The target is a bacterial DUF86 domain-containing protein.

Target sequence: MSKHRDEKHYLSDILESIEAIEIYLEKISYEEFINDRKTYSATIRELEVIGEAVSKISDEIKAKYQDVLWQPIKDFRNKIVHEYFGIDYKMVWDIVKNELPILNSQISNIINDIV

Starting antibody Fv, numbered sequentially along each chain: VH: EVQLVESGGGLVQPGGSLRLSCAASGFTFSRSKMNWVRQAPGKGLEWVGEIESESYEYTTHYAESVKGRFTISRDDSKNSLYLQMNSLKTEDTAVYYCARFGFGFFVPSDEPRYEMPWGQGTTVTVSS VL: DIVMTQTPLSLSVTPGQPASISCKSSQSLLYPLGKTLLNWVLQKPGQSPQRLIYEASNRASGVPDRFSGSGSGTDFTLKISRVEAEDVGVYYCMQILDLPTFGQGTKLEIK

Predicted starting complex, target first:
């Protein structure tokens, strides 16, 4: 088995979680999202899975692809809930709608670069 | 390249109306929150209002000084932002800019969608 | 609204000398993911504004390294290590944590 399979595995997990979130939020408005605990809990769980996968990606890859903000992605779980305010639904929605499409492209490019 | 180009400024009498346009290119306009900012002659920058993307159902917010008189709209199919100004006052005399303000959580804030482009401005003069 | 207060309101600087501009916000600009939502913007004579610094300390693309931003919470500083003739204009701090607001502006001139 190729050692490239281990790196591609973690990168593919990120793409799979992004796709899962897209499915969860299909035809969901922001108003519906903040009022649907099952949907936003599943979305938050997928963002945590993305952070876990990032924690397992090598420092070589992170150093080579610095346009990705690896540290904020790793730390998402610890930052999604404010100590004083609970879940920041607007932040979660911004990340999902505005940032995940960019991250998807970045991770796809990394997968294609790895021999 | 990222560009914003305002148009529609001119001379108008108090109580009149004017519609400004902003043509956008070089970024995904439909995913961007957009802003109008104005600058009266010899004065500083003043935020006028914002319109959210479709993801936030095009929600708008306005500075208190223009609320009820100004309306921001957008047409994502034309990459265009609009400012309808009604019941104009002499204090509305300014250069009007469209701009995008944003920041990234997982991607750098200097990505094209989070860059802070400003247009060149269009001048509105409200005078008798 | 978050009030942004700049000092000084004008500077006259000999070319090659440093300059420093202070900005204070009426409340913390810290956002949950460690983002400090403070920008520095330069408006050169006859031009539209352009971003110099984002998130308090990061230079925007194409901005010379003689510009640096620092600070956190409510206190921010823009420094120019060696002022050049093309640096003339009005400098604004602005926040985007809430509905955007600007400082009064600092006019920089060459002696």
């Amino acid at each position: 088995m190729s050692k490239h399979r281990d790196e591609k595995h973690y990168l593919s997990d990120i793409l799979e979680s992004i796709e899962a979130i897209e499915i969860y939020l299909e035809k969901i408005s922001y108003e519906e999202f903040i009022n649907d605990r099952k949907t936003y809990s599943a979305t938050i769980r997928e963002l945590e899975v993305i952070g876990e996968a990032v924690s397992k990606i090598s420092d070589e890859i992170k150093a080579k692809y610095q346009d990705v903000l690896w540290q904020p992605i790793k730390d998402f779980r610890n930052k999604i809930v404010h100590e004083y305010f609970g879940i920041d639904y607007k932040m979660v929605w911004d990340i999902v709608k505005n940032e995940l499409p960019i991250l998807n492209s970045q991770i796809s490019n990394i997968i294609n670069d790895i021999v | 390249e990222v560009q914003l180009v305002e148009s529609g400024g001119g001379l108008v009498q108090p109580g009149g109306s004017l519609r400004l346009s902003c043509a956008a290119s070089g970024f995904t306009f439909s995913r961007s929150k957009m802003n109008w900012v104005r600058q009266a002659p010899g004065k500083g920058l003043e935020w006028v209002g914002e319109i959210e993307s479709e993801s936030y159902e095009y929600t708008t917010h306005y500075a208190e000084s223009v609320k009820g008189r100004f309306t921001i709209s957008r047409d994502d199919s034309k990459n265009s932002l609009y400012l309808q100004m009604n019941s104009l006052k002499t204090e509305d005399t300014a250069v009007y800019y469209c701009a995008r303000f944003g920041f990234g959580f997982f991607v750098p804030s200097d990505e094209p969608r989070y860059e802070m482009p400003w247009g060149q401005g269009t001048t509105v003069t409200v005078s008798s | 609204d978050i009030v942004m207060t700049q000092t000084p309101l004008s500077l006259s600087v000999t070319p090659g000398q440093p300059a420093s501009i202070s900005c204070k916000s009426s409340q913390s600009l810290l956002y949950p993911l460690g983002k400090t939502l403070l920008n520095w913007v330069l408006q050169k004579p006859g031009q539209s504004p352009q971003r110099l610094i984002y998130e308090a300390s990061n230079r925007a693309s194409g901005v010379p390294d003689r510009f640096s931003g620092s600070g956190s919470g409510t206190d921010f500083t823009l420094k120019i290590s060696r002022v050049e003739a093309e640096d003339v204009g009005v400098y604004y701090c602005m926040q985007i944590l809430d509905l955007p607001t600007f400082g009064q502006g600092t006019k920089l001139e060459i002696k």

All structures and binding effects here are computed rather than measured, and may be mistaken.

## Step 1: VH 55 and 105

VH S55I/F105A is predicted to be severely damaging. In the starting template, VH S55 in CDR-H2 makes a backbone hydrogen bond to target W93, while VH F105 in CDR-H3 lies against target M91, I95 and E99. The variant cannot be placed reliably. Losing the ring plausibly removes hydrophobic contact, though either substitution could be responsible.

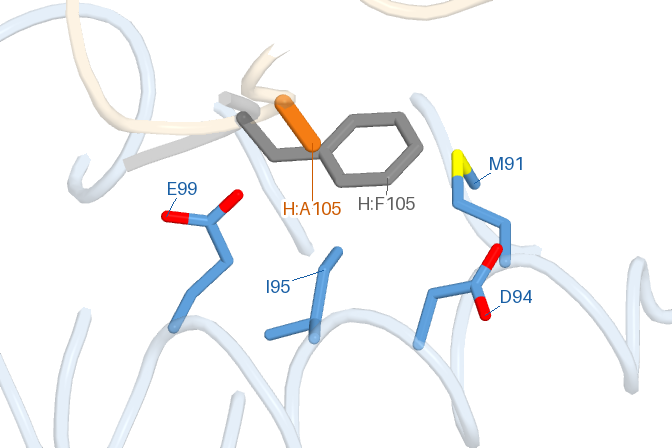
VH F105A, with the old side chain in gray, the new one in orange, and target M91, D94, I95 and E99 in blue. These views use one predicted model apiece and draw its polar contacts as dashes; the text counts only contacts that most of the models share.

## Step 2: VH 113

VH R113E is expected to hurt badly. The CDR-H3 arginine hydrogen-bonds to the backbone of target N98 and leans on target I102. Glutamate yields no dependable model, but it cannot donate that bond, and its charge may be repelled by nearby target E99.

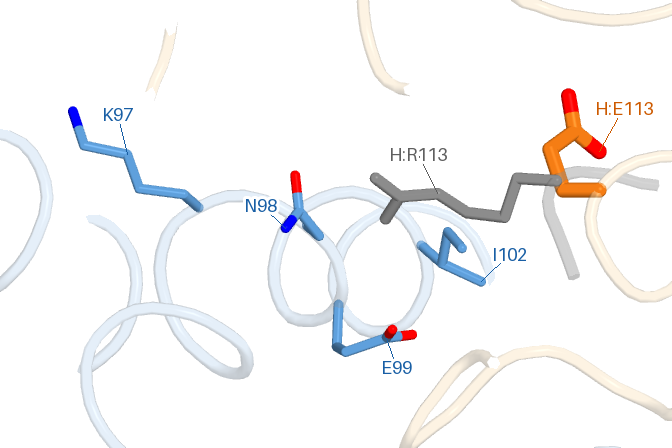
VH R113E beside target K97, N98, E99 and I102.

## Step 3: VH 107 and VL 32

With VH V107W and VL P32L, the Fv is predicted to bind more weakly. VH V107 touches target I102 and makes a backbone hydrogen bond to target E99, while VL P32 in CDR-L1 meets target M91. The larger replacements may fit poorly, but their placement is uncertain and their effects inseparable.

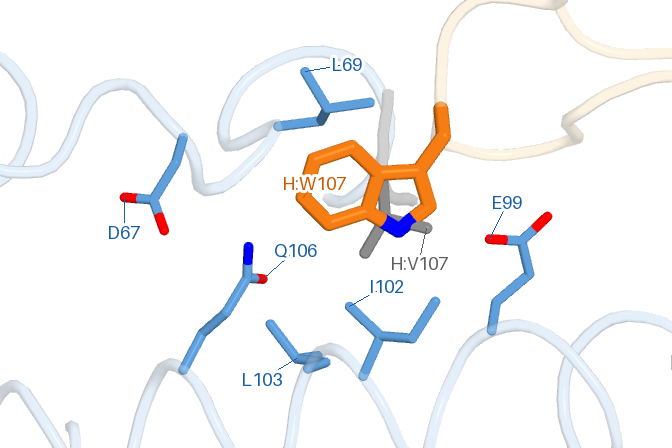
VH V107W among target D67, L69, E99, I102, L103 and Q106.

## Step 4: VH 56, 105 and 114

VH Y56R/F105T/Y114H is predicted to be strongly deleterious. VH Y56 nestles against target Y30, K90 and W93 and hydrogen-bonds to target D94, and VH Y114 hydrogen-bonds to target E99. No trustworthy complex emerges. Exchanging both tyrosines and the VH F105 ring probably sacrifices too much aromatic packing.

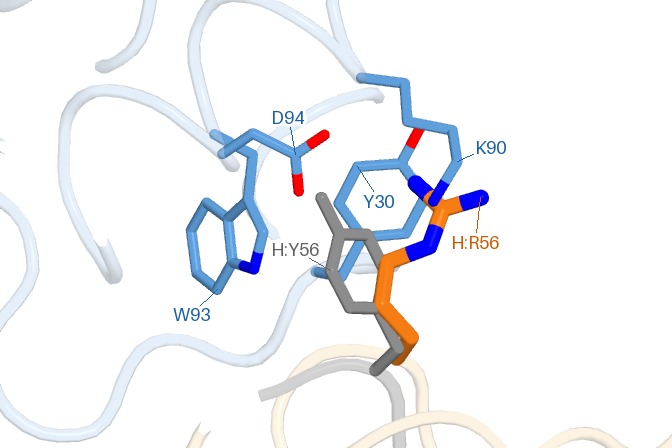
VH Y56R laid onto the template's pose, with target Y30, K90, W93 and D94.

## Step 5: VH 108

VH P108K is predicted to be highly advantageous, and the variant becomes the template. Proline and lysine both rest against target L69, and VL Y31 loses its packing with target M91, so the contacts do not explain the gain. Removing proline may relax CDR-H3, or the positive charge may suit nearby target D67.

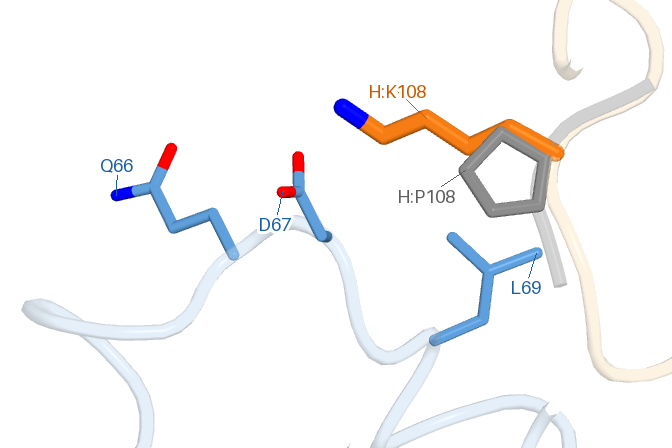
VH P108K near target Q66, D67 and L69.

## Step 6: VH 113 and 114

The VH R113E/Y114F variant is predicted to bind far more weakly. In the template, these side chains hydrogen-bond to target N98 and E99, respectively; where their replacements sit is unresolved. Given step 2, the glutamate could account for the loss, so this says little about phenylalanine.

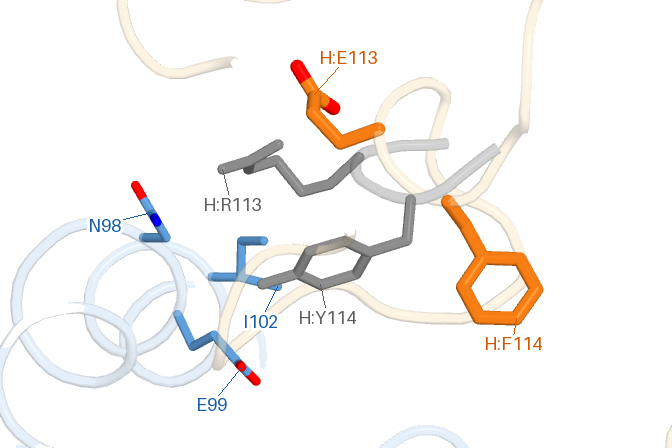
VH R113E/Y114F laid onto the template's pose, with target N98, E99 and I102.

## Step 7: VH 113 alone

VH R113E, now in the presence of VH K108, is predicted to be very damaging. It removes the arginine that engages target N98 and I102, and again leaves the binding mode uncertain. The lysine apparently cannot compensate for an acid here.

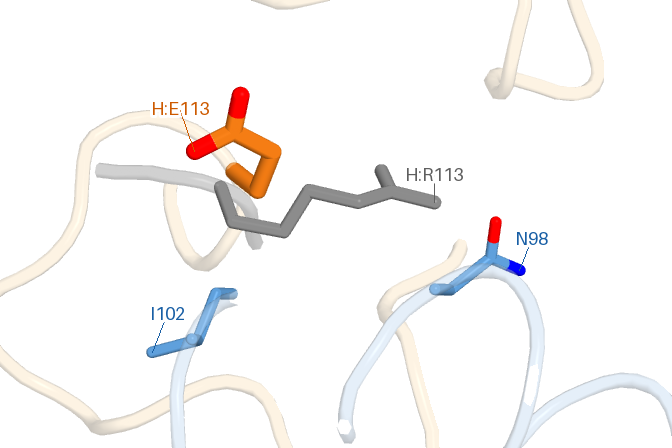
VH R113E overlaid on the template's pose, beside target N98 and I102.

## Step 8: VH 105 and 114

VH F105N/Y114N is expected to hurt greatly. Both rings contact target E99, and VH F105 also covers target M91 and I95. The variant has no reliable placement, but small polar amides seem poor substitutes for broad aromatic surfaces.

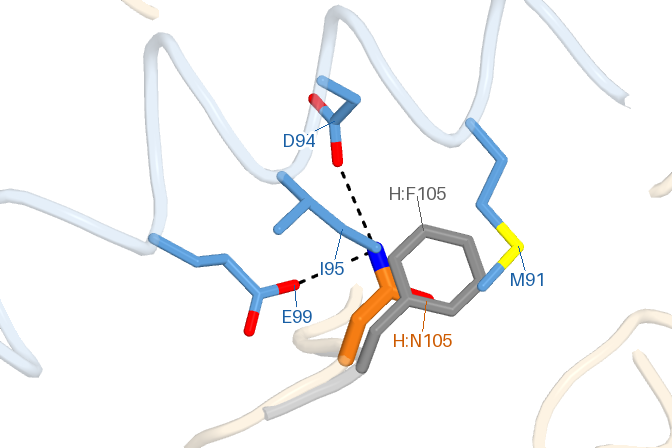
VH F105N facing target M91, D94, I95 and E99.

## Step 9: VH 56, 105 and 106

Together, VH Y56W/F105V/F106Y are predicted to be highly deleterious. VH F106 occupies a hydrophobic pocket of target P72, I73, F76, I95 and L100, where burying a hydroxyl could be costly. Without a credible model, the bulkier ring at VH 56 and the missing ring at VH 105 remain equally suspect.

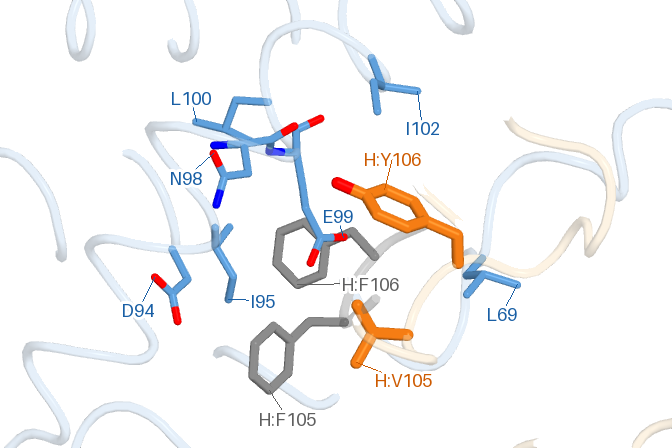
VH F105V/F106Y laid onto the template's pose, with target residues including L69, I95, E99 and L100.

## Step 10: VH 114 and 115

VH Y114F/E115R is expected to help, and both substitutions enter the template. VH F114 gives up the hydrogen bond to target E99 but stays against it and reaches target I102. Neither residue at VH 115 contacts the target consistently, so any contribution there is presumably through charge or loop shape. The pair comes out ahead despite losing a salt bridge between VH E52 and target K90; an unfavorable approach of VH E57 to target E31 also disappears.

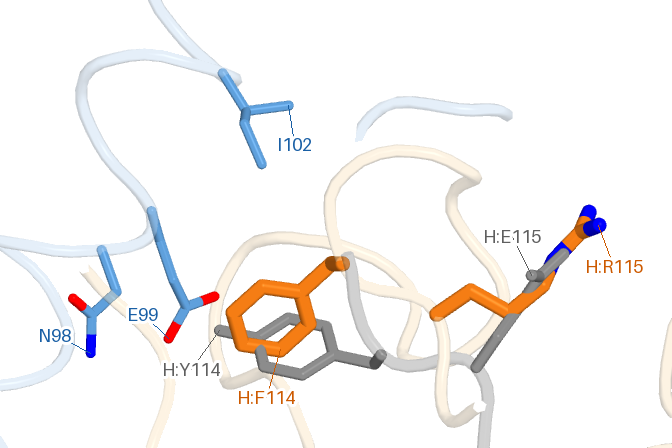
VH Y114F/E115R with target N98, E99 and I102.

## Step 11: VH 111

VH E111L is predicted to be damaging. The glutamate lies against target I102, whereas leucine meets target D67. VH K108 gains a backbone hydrogen bond to target D67, and VL L33 reaches target M91, so the contacts offer no clear reason for the decline.

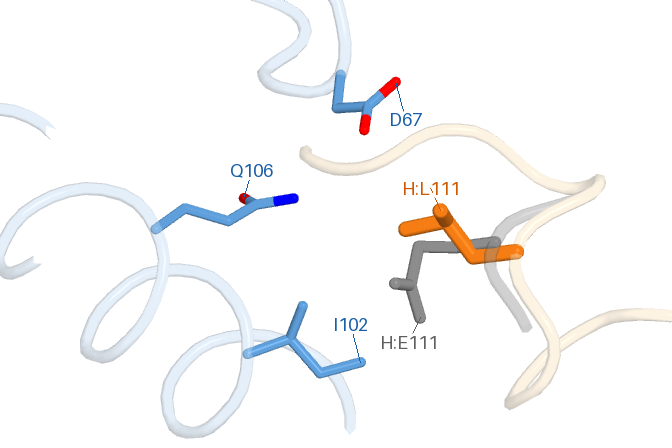
VH E111L near target D67, I102 and Q106.

## Step 12: VH 55, 106 and 113

An Fv carrying VH S55R/F106V/R113Y is predicted to bind much more weakly. Valine stays in the pocket but no longer reaches target L100. VH R55 trades target W93 and K97 for a hydrogen bond to target N98, and neighboring VH Y56 loses some contact with target K90 and D94. VH Y113 also bonds to target N98, leaving target I102. An underfilled pocket and a disturbed CDR-H2 are plausible causes, though neither is isolated.

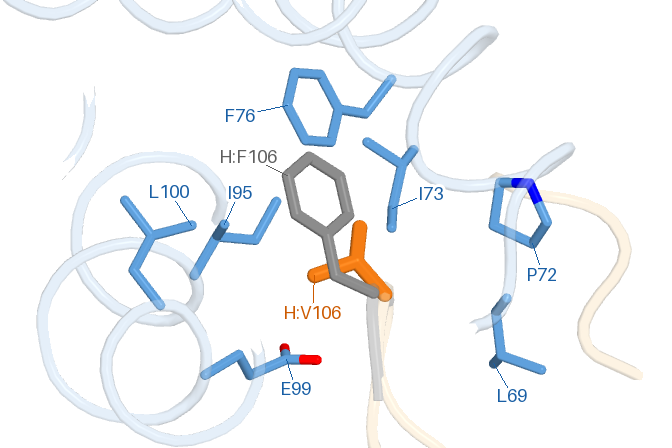
VH F106V among target L69, P72, I73, F76, I95, E99 and L100.

## Step 13: VH 107

VH V107F is predicted to be neutral, and the template keeps valine. The ring extends beyond target E99 and I102 to V68, L103 and Q106. However, the backbone hydrogen bond to target E99 is lost, and VH F106 exchanges target L100 for P72. The gains and losses appear to cancel.

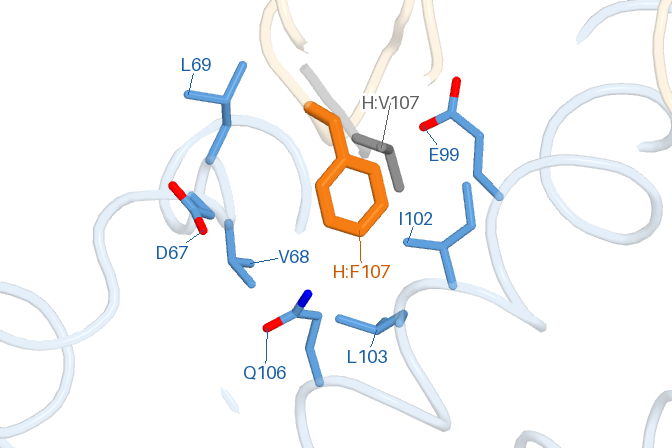
VH V107F with target residues including V68, E99, I102, L103 and Q106.

## Step 14: VL 31 and 33

In CDR-L1, VL Y31F/L33Y is expected to hurt substantially. VL Y31 only grazes target D88 and M91, while phenylalanine settles against M91. At VL 33, tyrosine keeps target K79 and gains M91 but loses leucine's contacts with target D75 and F76. VH S55 also loses its bond to target W93, suggesting that the pair shifts how the Fv sits.

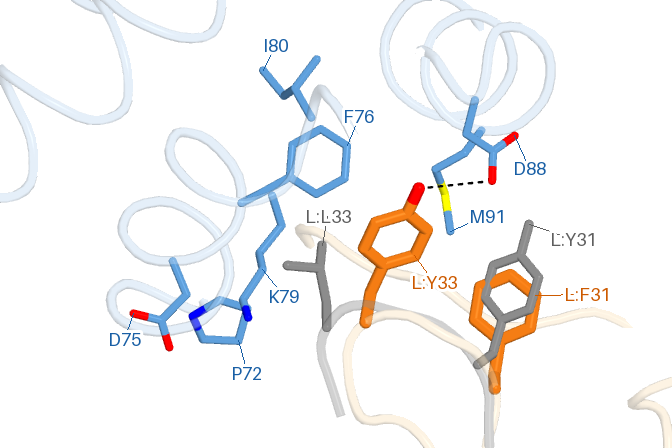
VL Y31F/L33Y with target residues including D75, F76, K79, D88 and M91.

## Step 15: VH 57, 111 and 113

VH E57T/E111S/R113Y is predicted to be beneficial and is carried forward. Tyrosine preserves arginine's contact with target I102. VH E57 had brushed target S29 and VH E111 had touched target I102, but neither replacement makes a lasting contact. Removing these acids may ease repulsion from acidic target residues, although no substitution can be credited alone. VH K108 gains a backbone bond to target D67 and VL L33 reaches target M91, but both also did so in step 11.

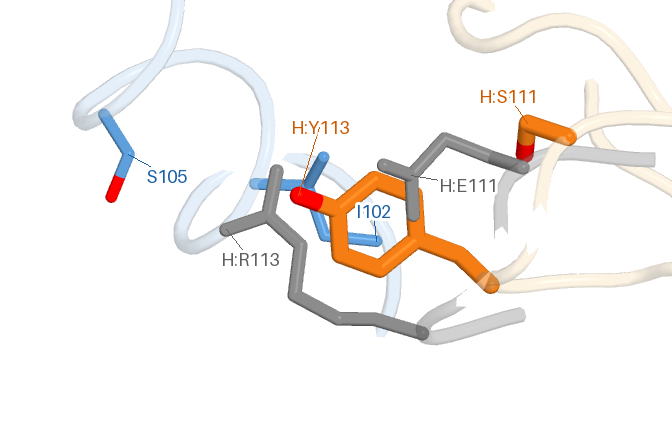
VH E111S/R113Y beside target I102 and S105.

## Step 16: VH 104 and 113

VH G104N/Y113F is predicted to be tolerated without gain, leaving the template unchanged. Asparagine rests against target E99, which glycine scarcely reached. Phenylalanine retains target I102, suggesting that the tyrosine hydroxyl is dispensable.

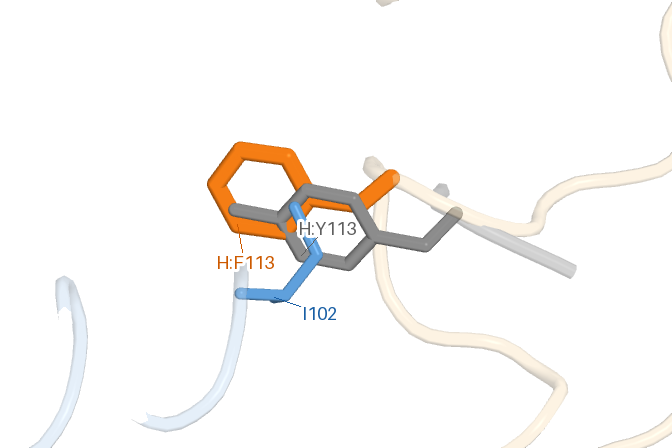
VH Y113F next to target I102.

## Step 17: VH 31 and VL 32

Combining VH R31Q with VL P32W is predicted to be neutral, and neither is kept. Tryptophan retains proline's contact with target M91 and spreads over target K79, G86, I87 and D88. Meanwhile, glutamine in CDR-H1 abandons arginine's contact with target P101, and VH K108 releases target D67. Those losses may offset the added surface.

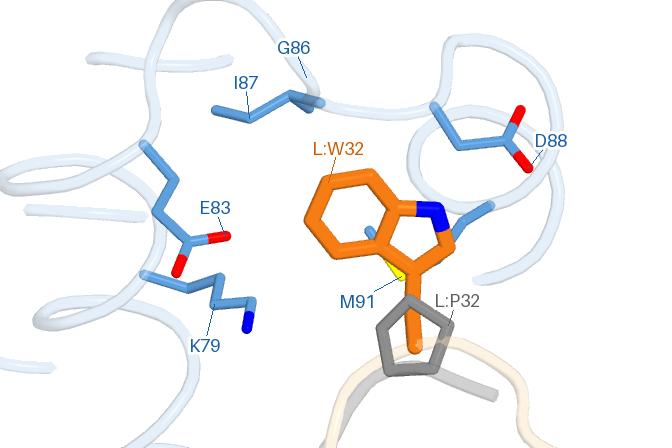
VL P32W with target K79, E83, G86, I87, D88 and M91.

## What the target wants

The best design is the template from step 15, carrying VH E57T/P108K/E111S/R113Y/Y114F/E115R and an unchanged VL. It is predicted to bind far more tightly than the start, with a confidently modelled interface.

Its sequence: VH: EVQLVESGGGLVQPGGSLRLSCAASGFTFSRSKMNWVRQAPGKGLEWVGEIESESYTYTTHYAESVKGRFTISRDDSKNSLYLQMNSLKTEDTAVYYCARFGFGFFVKSDSPYFRMPWGQGTTVTVSS VL: DIVMTQTPLSLSVTPGQPASISCKSSQSLLYPLGKTLLNWVLQKPGQSPQRLIYEASNRASGVPDRFSGSGSGTDFTLKISRVEAEDVGVYYCMQILDLPTFGQGTKLEIK

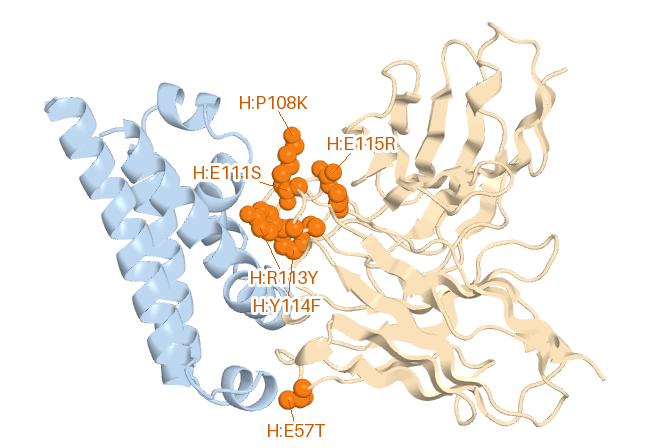
The final complex, with the target in pale blue, the binder in pale orange, and side chains that differ from the start as orange spheres.

The predictions favor an aromatic core, with VH F105 over target M91 and I95, and VH F106 among target I73, F76, I95 and L100. Backbone hydrogen bonds tie this loop to target D67, L69 and E99. Around it, they favor a small serine at VH 55, tyrosine at VH 56 against target W93 and D94, and leucine at VL 33 against target F76 and K79. These positions were changed only in combinations, so each preference is an inference.

The clearest single gain is lysine in place of proline at VH 108. Near target I102, the predictions accept arginine or an aromatic ring at VH 113 and valine or phenylalanine at VH 107, and they favor VH F114 paired with VH R115. They argue against glutamate at VH 113, leucine at VH 111, and combinations that shrink the core rings or make them more polar. Larger side chains at the rim add contacts without any predicted advantage here.